# An antibody Fv against a DUF2188 protein, substitution by substitution

The target was a DUF2188 domain-containing protein from Amycolatopsis, possibly a single domain of it: MAEGDVHTYYEDGLWKNRVEGGRRASNTSPRRVDAVLAGRQIARKRRVGHFVHTPEGEVETERDFRPRRTER

The starting design was this antibody Fv: VH: QVQLQESGPGLVKPSQTLSLSCTVSGGSISSILYYWSWIRQYPGKGLEWIGYIDYRGRTNYNPSLKSRITISQHTSENQFSLKLNSVTVADTAVYYCARNPVISPGPFAFGIWGQGTMVTVSS VL: QSVLTQPPSASGSPGQSVTISCTGTSSDFGDDDYVSWYQHHPGKAPKLIISEDSKRPSGVPDRFSGSKSGNTASLTVSGLQAEDEAEYYCSSYLRNGTTVFGGGTKLTVL

This is the structural model for those sequences.
């Protein structure tokens, strides 16, 4: 699974980043801002989507770094 | 609360295509929080994962079945489907649809299942 | 798909404890690999009883516990009751995006 999206989420008192298809979190931070920035950089480099979740698990924001092509 | 319900014919002749649908209620098939899976249990054997479809319509299939499987998303009906081509008696099983989270509380933990539908492959 | 090996059967008397193992190759299990456990009574859907090695979903009795050490996960059922007689499956998510189940363990309550 080479093109999994990145999710920034809250679990067990920490903000975490996970790439889909990864079995555990890629990195963690006590601060949401730091985790969001780290997750964004991962998604940008991998050219995938980046979803940020609320502490309750709902999707709050999406940024799309997937390669541009005809009308995605 | 989210519920899943399988539907489809209970009897299929050999060499035909098995077609099942799973209707999702109390939630959305388009949620980015979940994958939607098919799992079966052949009589006298354990559970076998068939495959899933994700929120982008991407699929992953059990390699042993991959050449015969199609899982599709039907967003307007809030359903996803399984087609299994060229069935034989070995495909006789109880077929379940299930939901598993993309991220938390642990990916690929199937917390919500349909009740299952028995499919018999026989002449 | 024999990645996960479980004993085919286990048994215990009411009130006792039983432990069911689930063993993979070292490449399949390590600190990065989660295991989940399912209880399956004939005629019903499987029920998730343990996720992420040791977490119990809401509504699952605390007499069910899970652990993982190295390439072996364990499900322990304490205070064994008649309704615990069922098949138990471990499951894991592989690196290639596929899910596998162990072969199942039939738990008999004596």

The site combined a strand surface, including His7, Tyr9, Arg18 and Phe51, with loops bearing acidic Glu3, Asp5 and Glu20 and basic Arg23 and Arg66. Target residues have no prefix, while H: and L: mark the binder's heavy and light chains, each numbered sequentially.

All structures and binding outcomes here were predicted by a model, and none was measured. Each candidate was compared with the parent, the best design up to that point.

## 1. H:Tyr35, H:Arg56 and L:Lys55

The first candidate took H:Tyr35 to Asn, H:Arg56 to Asp and L:Lys55 to Tyr, and predicted affinity decreased sharply. H:Tyr35 had only grazed Glu20, but H:Arg56 had formed salt bridges with Asp5 and Glu62, and L:Lys55 with Asp12. The candidate had no reliable pose, though removing positive charges and placing an acid among acids plausibly hurt.

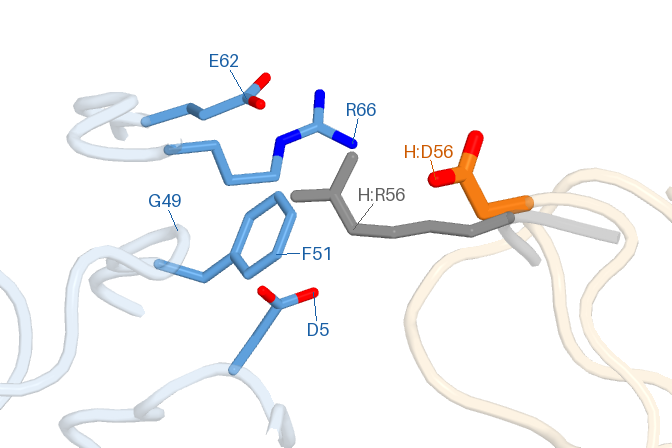
H:Arg56 to Asp, laid onto the parent's pose near Asp5, Glu62 and Arg66, with the old side chain gray, the new orange and target residues blue. These views use one predicted model apiece and draw its polar contacts as dashes; the discussion ignores those that don't recur across predictions.

## 2. H:Pro107 and L:Tyr34

With H:Pro107 to Lys and L:Tyr34 to Trp, predicted binding was reduced. The proline had rested against Arg18, and the tyrosine had hydrogen-bonded to Arg24. The model could not place this candidate confidently; lysine beside an arginine may have been repelled.

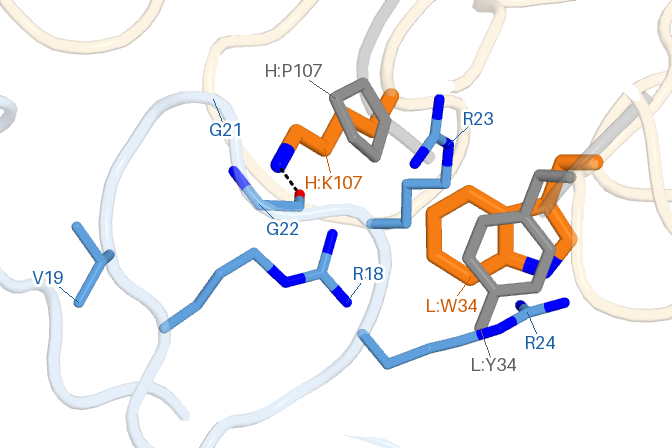
H:Pro107 to Lys and L:Tyr34 to Trp, with Arg18, Arg23 and Arg24.

## 3. H:Ile32, H:Ile103 and H:Ser104

Taking H:Ile32 to Val, H:Ile103 to Val and H:Ser104 to Lys increased predicted affinity. The smaller valines kept their partners: Phe51 and Val59 for H:Val32, and His7, Tyr9 and Arg18 for H:Val103. Position 104 traded a hydrogen bond with Glu11 for one with the Tyr10 backbone, and H:Leu33 reached Val59. The fit may have become snugger, though no single substitution could be credited. This became the parent.

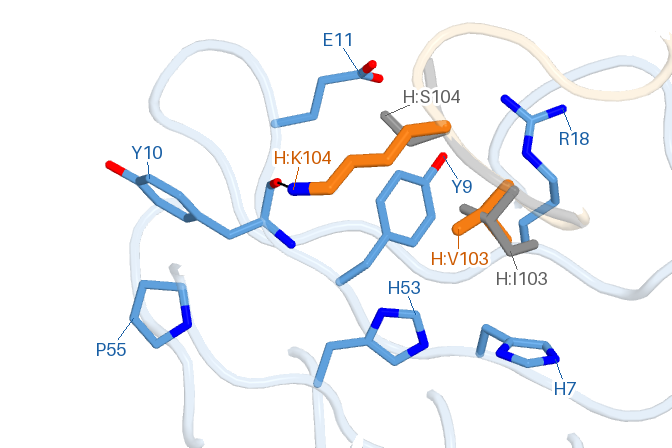
H:Ile103 to Val and H:Ser104 to Lys, with His7, Tyr9, Tyr10 and Arg18.

## 4. H:Arg56, H:Lys104 and H:Pro107

H:Arg56 to Ile, H:Lys104 to Gln and H:Pro107 to Gly gave what was expected to be a much weaker binder. No dependable pose emerged. Isoleucine could not replace the salt bridge to Asp5, and glycine may have loosened CDR-H3 where proline had met Arg18.

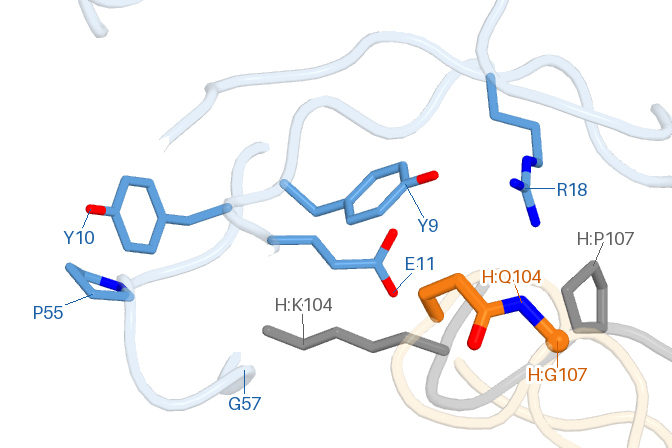
H:Lys104 to Gln and H:Pro107 to Gly, with Tyr10, Glu11 and Arg18.

## 5. H:Val32, H:Leu33 and H:Arg56

Combining H:Val32 to Leu, H:Leu33 to Phe and H:Arg56 to Ser was computed to be strongly unfavorable. The pose was again uncertain. Larger side chains may have crowded Phe51 and Val59, while serine lacked the charge to pair with Asp5.

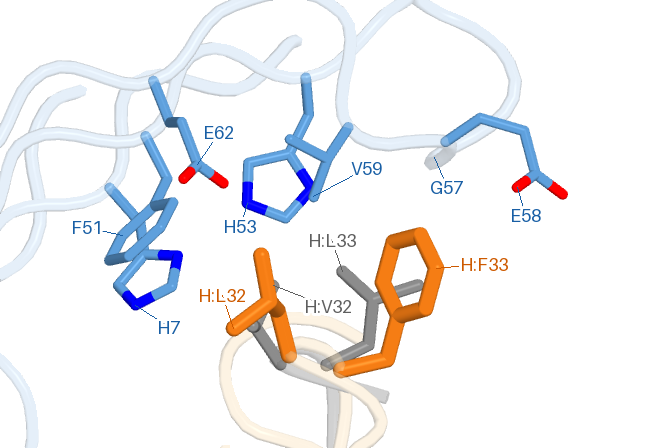
H:Val32 to Leu and H:Leu33 to Phe, with Phe51 and Val59.

## 6. H:Val32

H:Val32 to Leu alone decreased predicted affinity. Leucine still touched Phe51 and Val59, so the contacts did not explain the loss. Perhaps this patch preferred the beta-branched shape shared by valine and isoleucine.

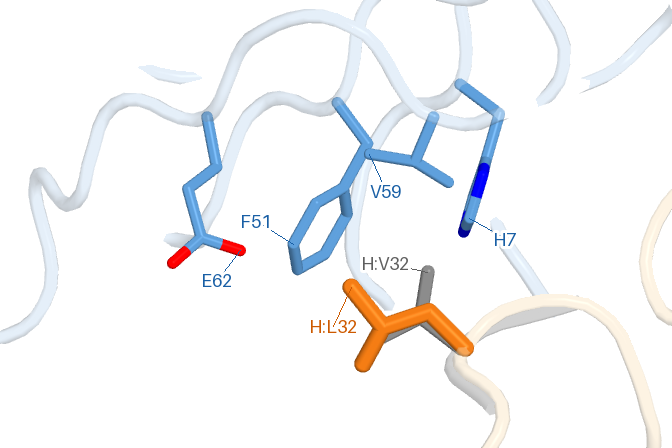
H:Val32 to Leu, with Phe51 and Val59.

## 7. H:Arg58

H:Arg58 to Ser made the Fv less likely to bind, by the model. Arginine had bridged to Asp5 and Glu20 and hydrogen-bonded to the Glu3 backbone, whereas serine merely brushed Ala2. H:Arg56 picked up Glu20, but this acidic patch apparently still needed the long, positive side chain at 58.

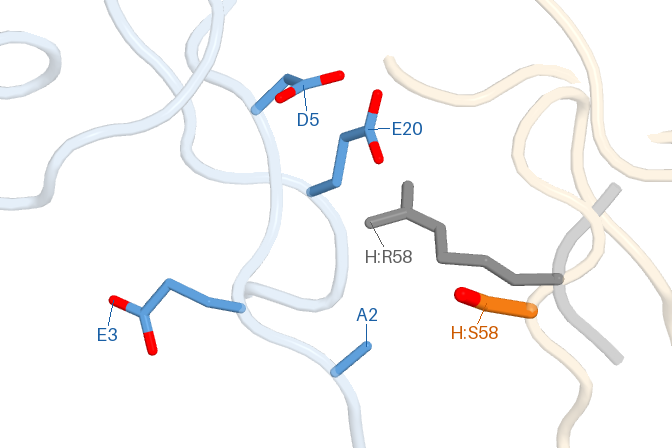
H:Arg58 to Ser, with Ala2, Glu3, Asp5 and Glu20.

## 8. H:Tyr55 and L:Asp32

After H:Tyr55 to Glu and L:Asp32 to Glu, predicted binding was greatly reduced. Tyrosine had hydrogen-bonded to Asp5 and Glu20 and leaned on Phe51; glutamate instead put negative charge beside Asp5. L:Glu32 failed to keep the salt bridge to Arg24, and H:Arg58 lost the Glu3 backbone. Either substitution could have contributed.

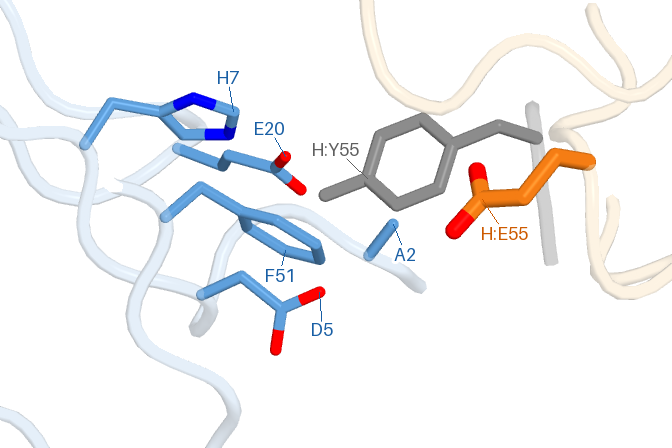
H:Tyr55 to Glu, with Asp5, Glu20 and Phe51.

## 9. H:Pro105

H:Pro105 to Ala left predicted binding essentially unchanged. Proline had hardly touched Glu11, while alanine, whose backbone has a free NH, hydrogen-bonded to it. Neither this nor new contacts elsewhere brought an evident benefit, and the parent stayed.

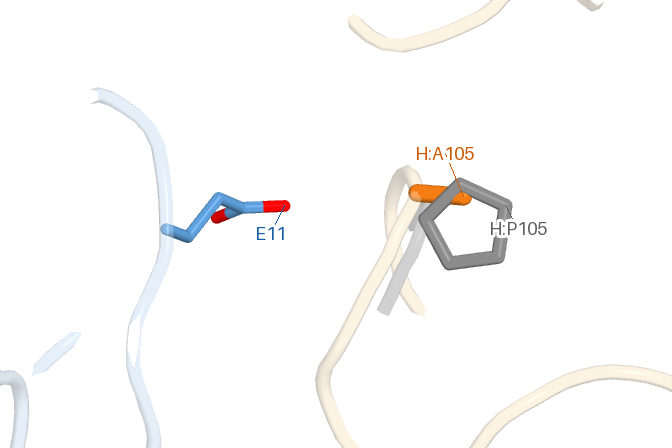
H:Pro105 to Ala, with Glu11.

## 10. H:Tyr35, H:Arg56 and H:Phe108

With H:Tyr35 to Asp, H:Arg56 to Lys and H:Phe108 to Asn, predicted affinity fell steeply. Without a trustworthy pose, the cause stayed open. Lysine preserved the charge that had paired with Asp5, but aspartate brought an acid near Glu20, and asparagine removed the ring lying against Gly21.

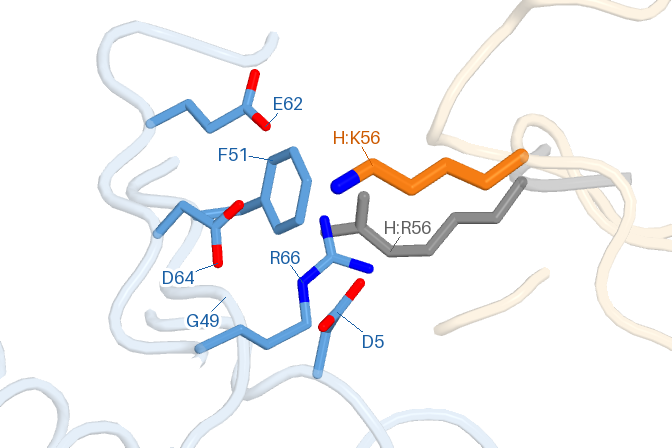
H:Arg56 to Lys, with Asp5, Glu62 and Arg66.

## 11. H:Pro105

For H:Pro105 to Asn, predicted affinity held about level. Like alanine, asparagine made a backbone hydrogen bond to Glu11, although L:Lys55 lost its salt bridge there. The position seemed tolerant, and proline was retained.

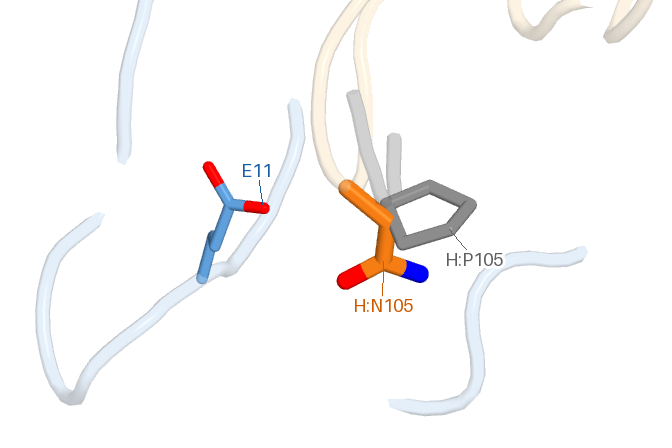
H:Pro105 to Asn, with Glu11.

## 12. H:Lys104

H:Lys104 to Ala was computed to be roughly neutral. The hydrogen bond to the Tyr10 backbone gave way to packing against Tyr9; elsewhere L:Asp53 paired with Arg24 and H:Pro107 left Arg18. Lysine stayed in the parent but looked dispensable, suggesting that its charge had not driven the gain in candidate 3.

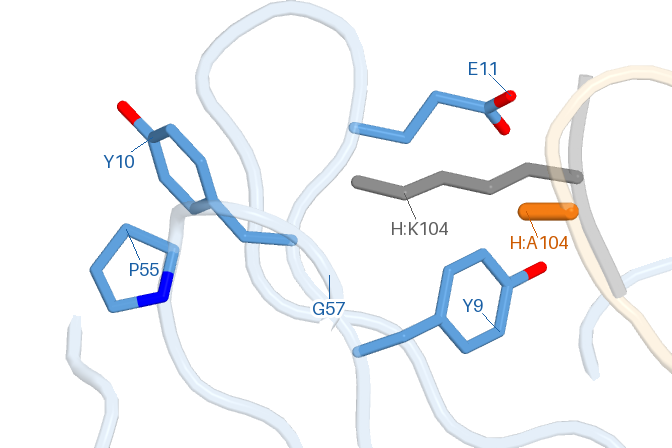
H:Lys104 to Ala, with Tyr9, Tyr10 and Glu11.

## 13. H:Val102 and L:Glu52

H:Val102 to Asn with L:Glu52 to Trp was far less likely to bind, by the model, and yielded no convincing pose. Valine had nestled against His7 and Glu20, and glutamate had paired with Arg18. Making the first polar and the second bulky and neutral probably disrupted one or both contacts.

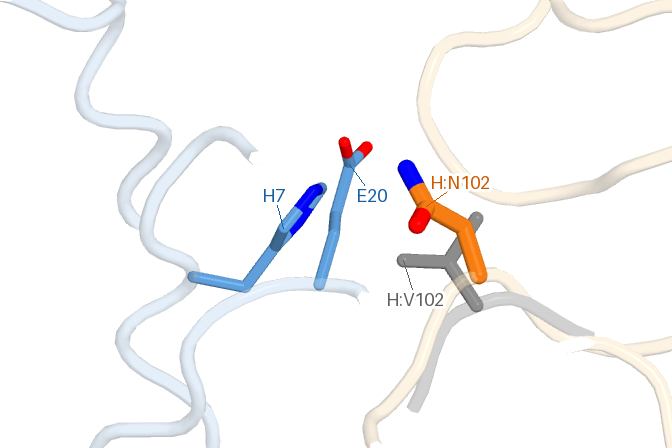
H:Val102 to Asn, laid onto the parent's pose near His7 and Glu20.

## 14. H:Asp54 and L:Tyr34

H:Asp54 to Ser and L:Tyr34 to Pro greatly improved predicted binding. Aspartate had made no lasting contact, but serine hydrogen-bonded to Glu3. H:Tyr35 and H:Tyr52 gained bonds to the backbone of Glu3 and Ala2, while H:Arg58 gave up the Glu3 backbone and Glu20. Proline kept the contact with Arg23 but not Arg24.

Removing a negative charge may have let the target's acidic N-terminus settle against the heavy chain, although the two substitutions were never separated. Both passed into the new parent.

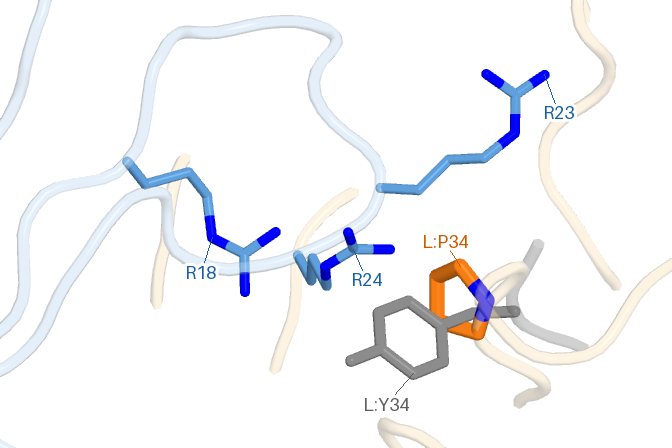
L:Tyr34 to Pro, with Arg18, Arg23 and Arg24.

## 15. H:Asn100, H:Phe110 and L:Arg95

H:Asn100 to Ser, H:Phe110 to Leu and L:Arg95 to Asp were together computed to be unfavorable. Aspartate replaced a like-charge encounter with Arg23 by a salt bridge, and neither heavy-chain position held the target before or after. However, the bonds from H:Tyr35, H:Tyr52 and H:Ser54 to the N-terminus vanished, which may have outweighed the new pair.

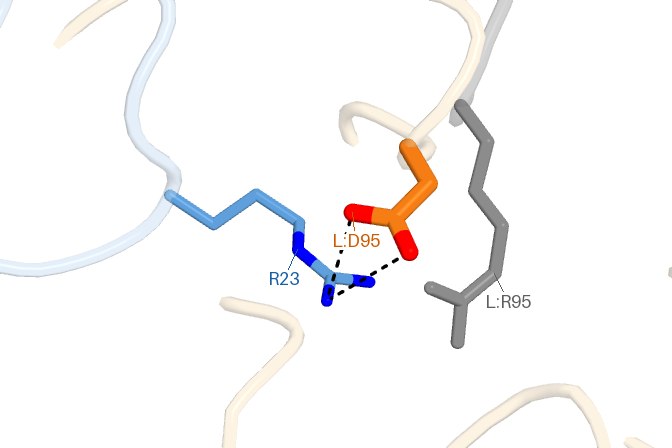
L:Arg95 to Asp, with Arg23.

## 16. H:Arg56 and L:Arg95

H:Arg56 to Asn and L:Arg95 to Leu produced a large drop in predicted affinity. Leucine still lay against Arg23, now without repulsion. Asparagine, though, only skimmed Asp5 and Glu20, where arginine had formed salt bridges with Glu3 and Asp5. The same N-terminal hydrogen bonds disappeared, suggesting again that this region mattered.

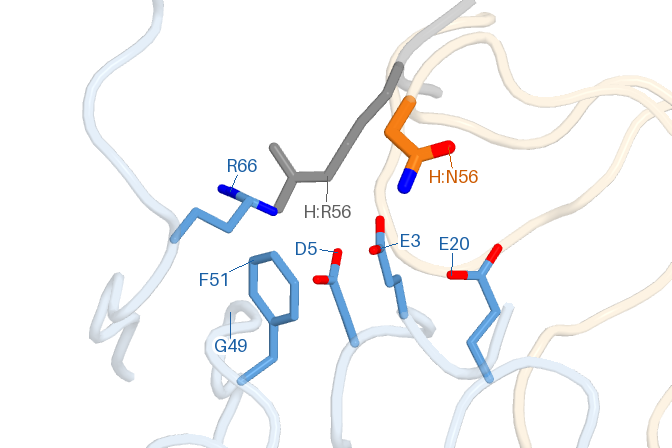
H:Arg56 to Asn, with Glu3, Asp5, Glu20 and Arg66.

## 17. H:Gly111

H:Gly111 to Asp was expected to give a stronger binder, and it was kept. Neither residue made steady contact with the target, so the interface offered no explanation. An effect on the conformation of CDR-H3 was one possibility.

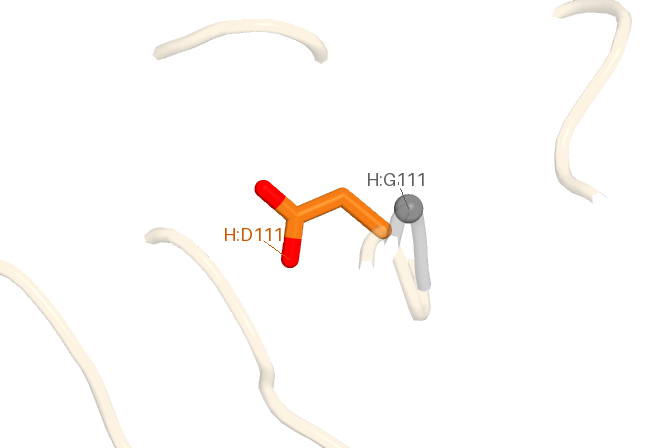
H:Gly111 to Asp, with no target residue close enough to draw.

## What the predictions favored

Candidate 17 was the best overall, with a confidently modelled interface and much higher predicted affinity than the start. It carried H:Val32, H:Ser54, H:Val103, H:Lys104, H:Asp111 and L:Pro34.

Its sequence was: VH: QVQLQESGPGLVKPSQTLSLSCTVSGGSISSVLYYWSWIRQYPGKGLEWIGYISYRGRTNYNPSLKSRITISQHTSENQFSLKLNSVTVADTAVYYCARNPVVKPGPFAFDIWGQGTMVTVSS VL: QSVLTQPPSASGSPGQSVTISCTGTSSDFGDDDPVSWYQHHPGKAPKLIISEDSKRPSGVPDRFSGSKSGNTASLTVSGLQAEDEAEYYCSSYLRNGTTVFGGGTKLTVL

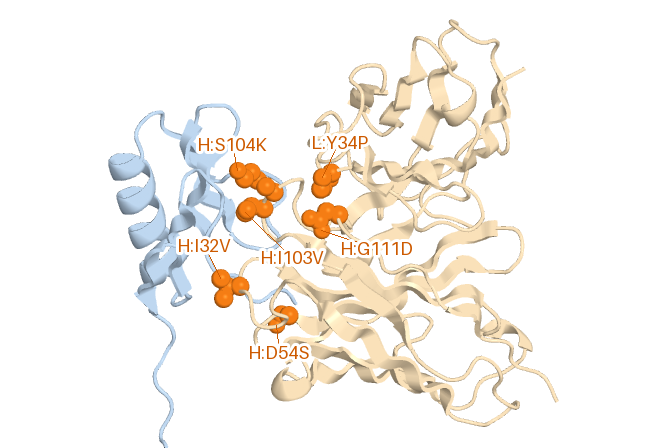
The final complex, with the target pale blue, the binder pale orange and the changed side chains as orange spheres.

Above all, the predictions favored positive charges and hydrogen-bond donors around Ala2, Glu3, Asp5 and Glu20, supplied by H:Arg56, H:Arg58, H:Ser54 and the tyrosines H:Tyr35, H:Tyr52 and H:Tyr55. The evidence was most direct for H:Arg58. Every candidate that replaced H:Arg56, even with lysine, had much weaker predicted binding, but each also carried other substitutions.

On the strand surface, the model favored compact nonpolar residues: H:Val32 against Phe51, H:Val102 and H:Val103 around His7, and H:Pro107 against Arg18. The light chain met Arg18 and Arg23 with the acids L:Glu52 and L:Asp33, alongside L:Pro34. Heavy-chain positions 104 and 105 tolerated the alternatives tried, and aspartate was preferred to glycine at 111.

The predictions argued against acids facing the acidic patch, leucine at heavy-chain position 32, and gaining a contact elsewhere at the cost of the hold on the target's N-terminus.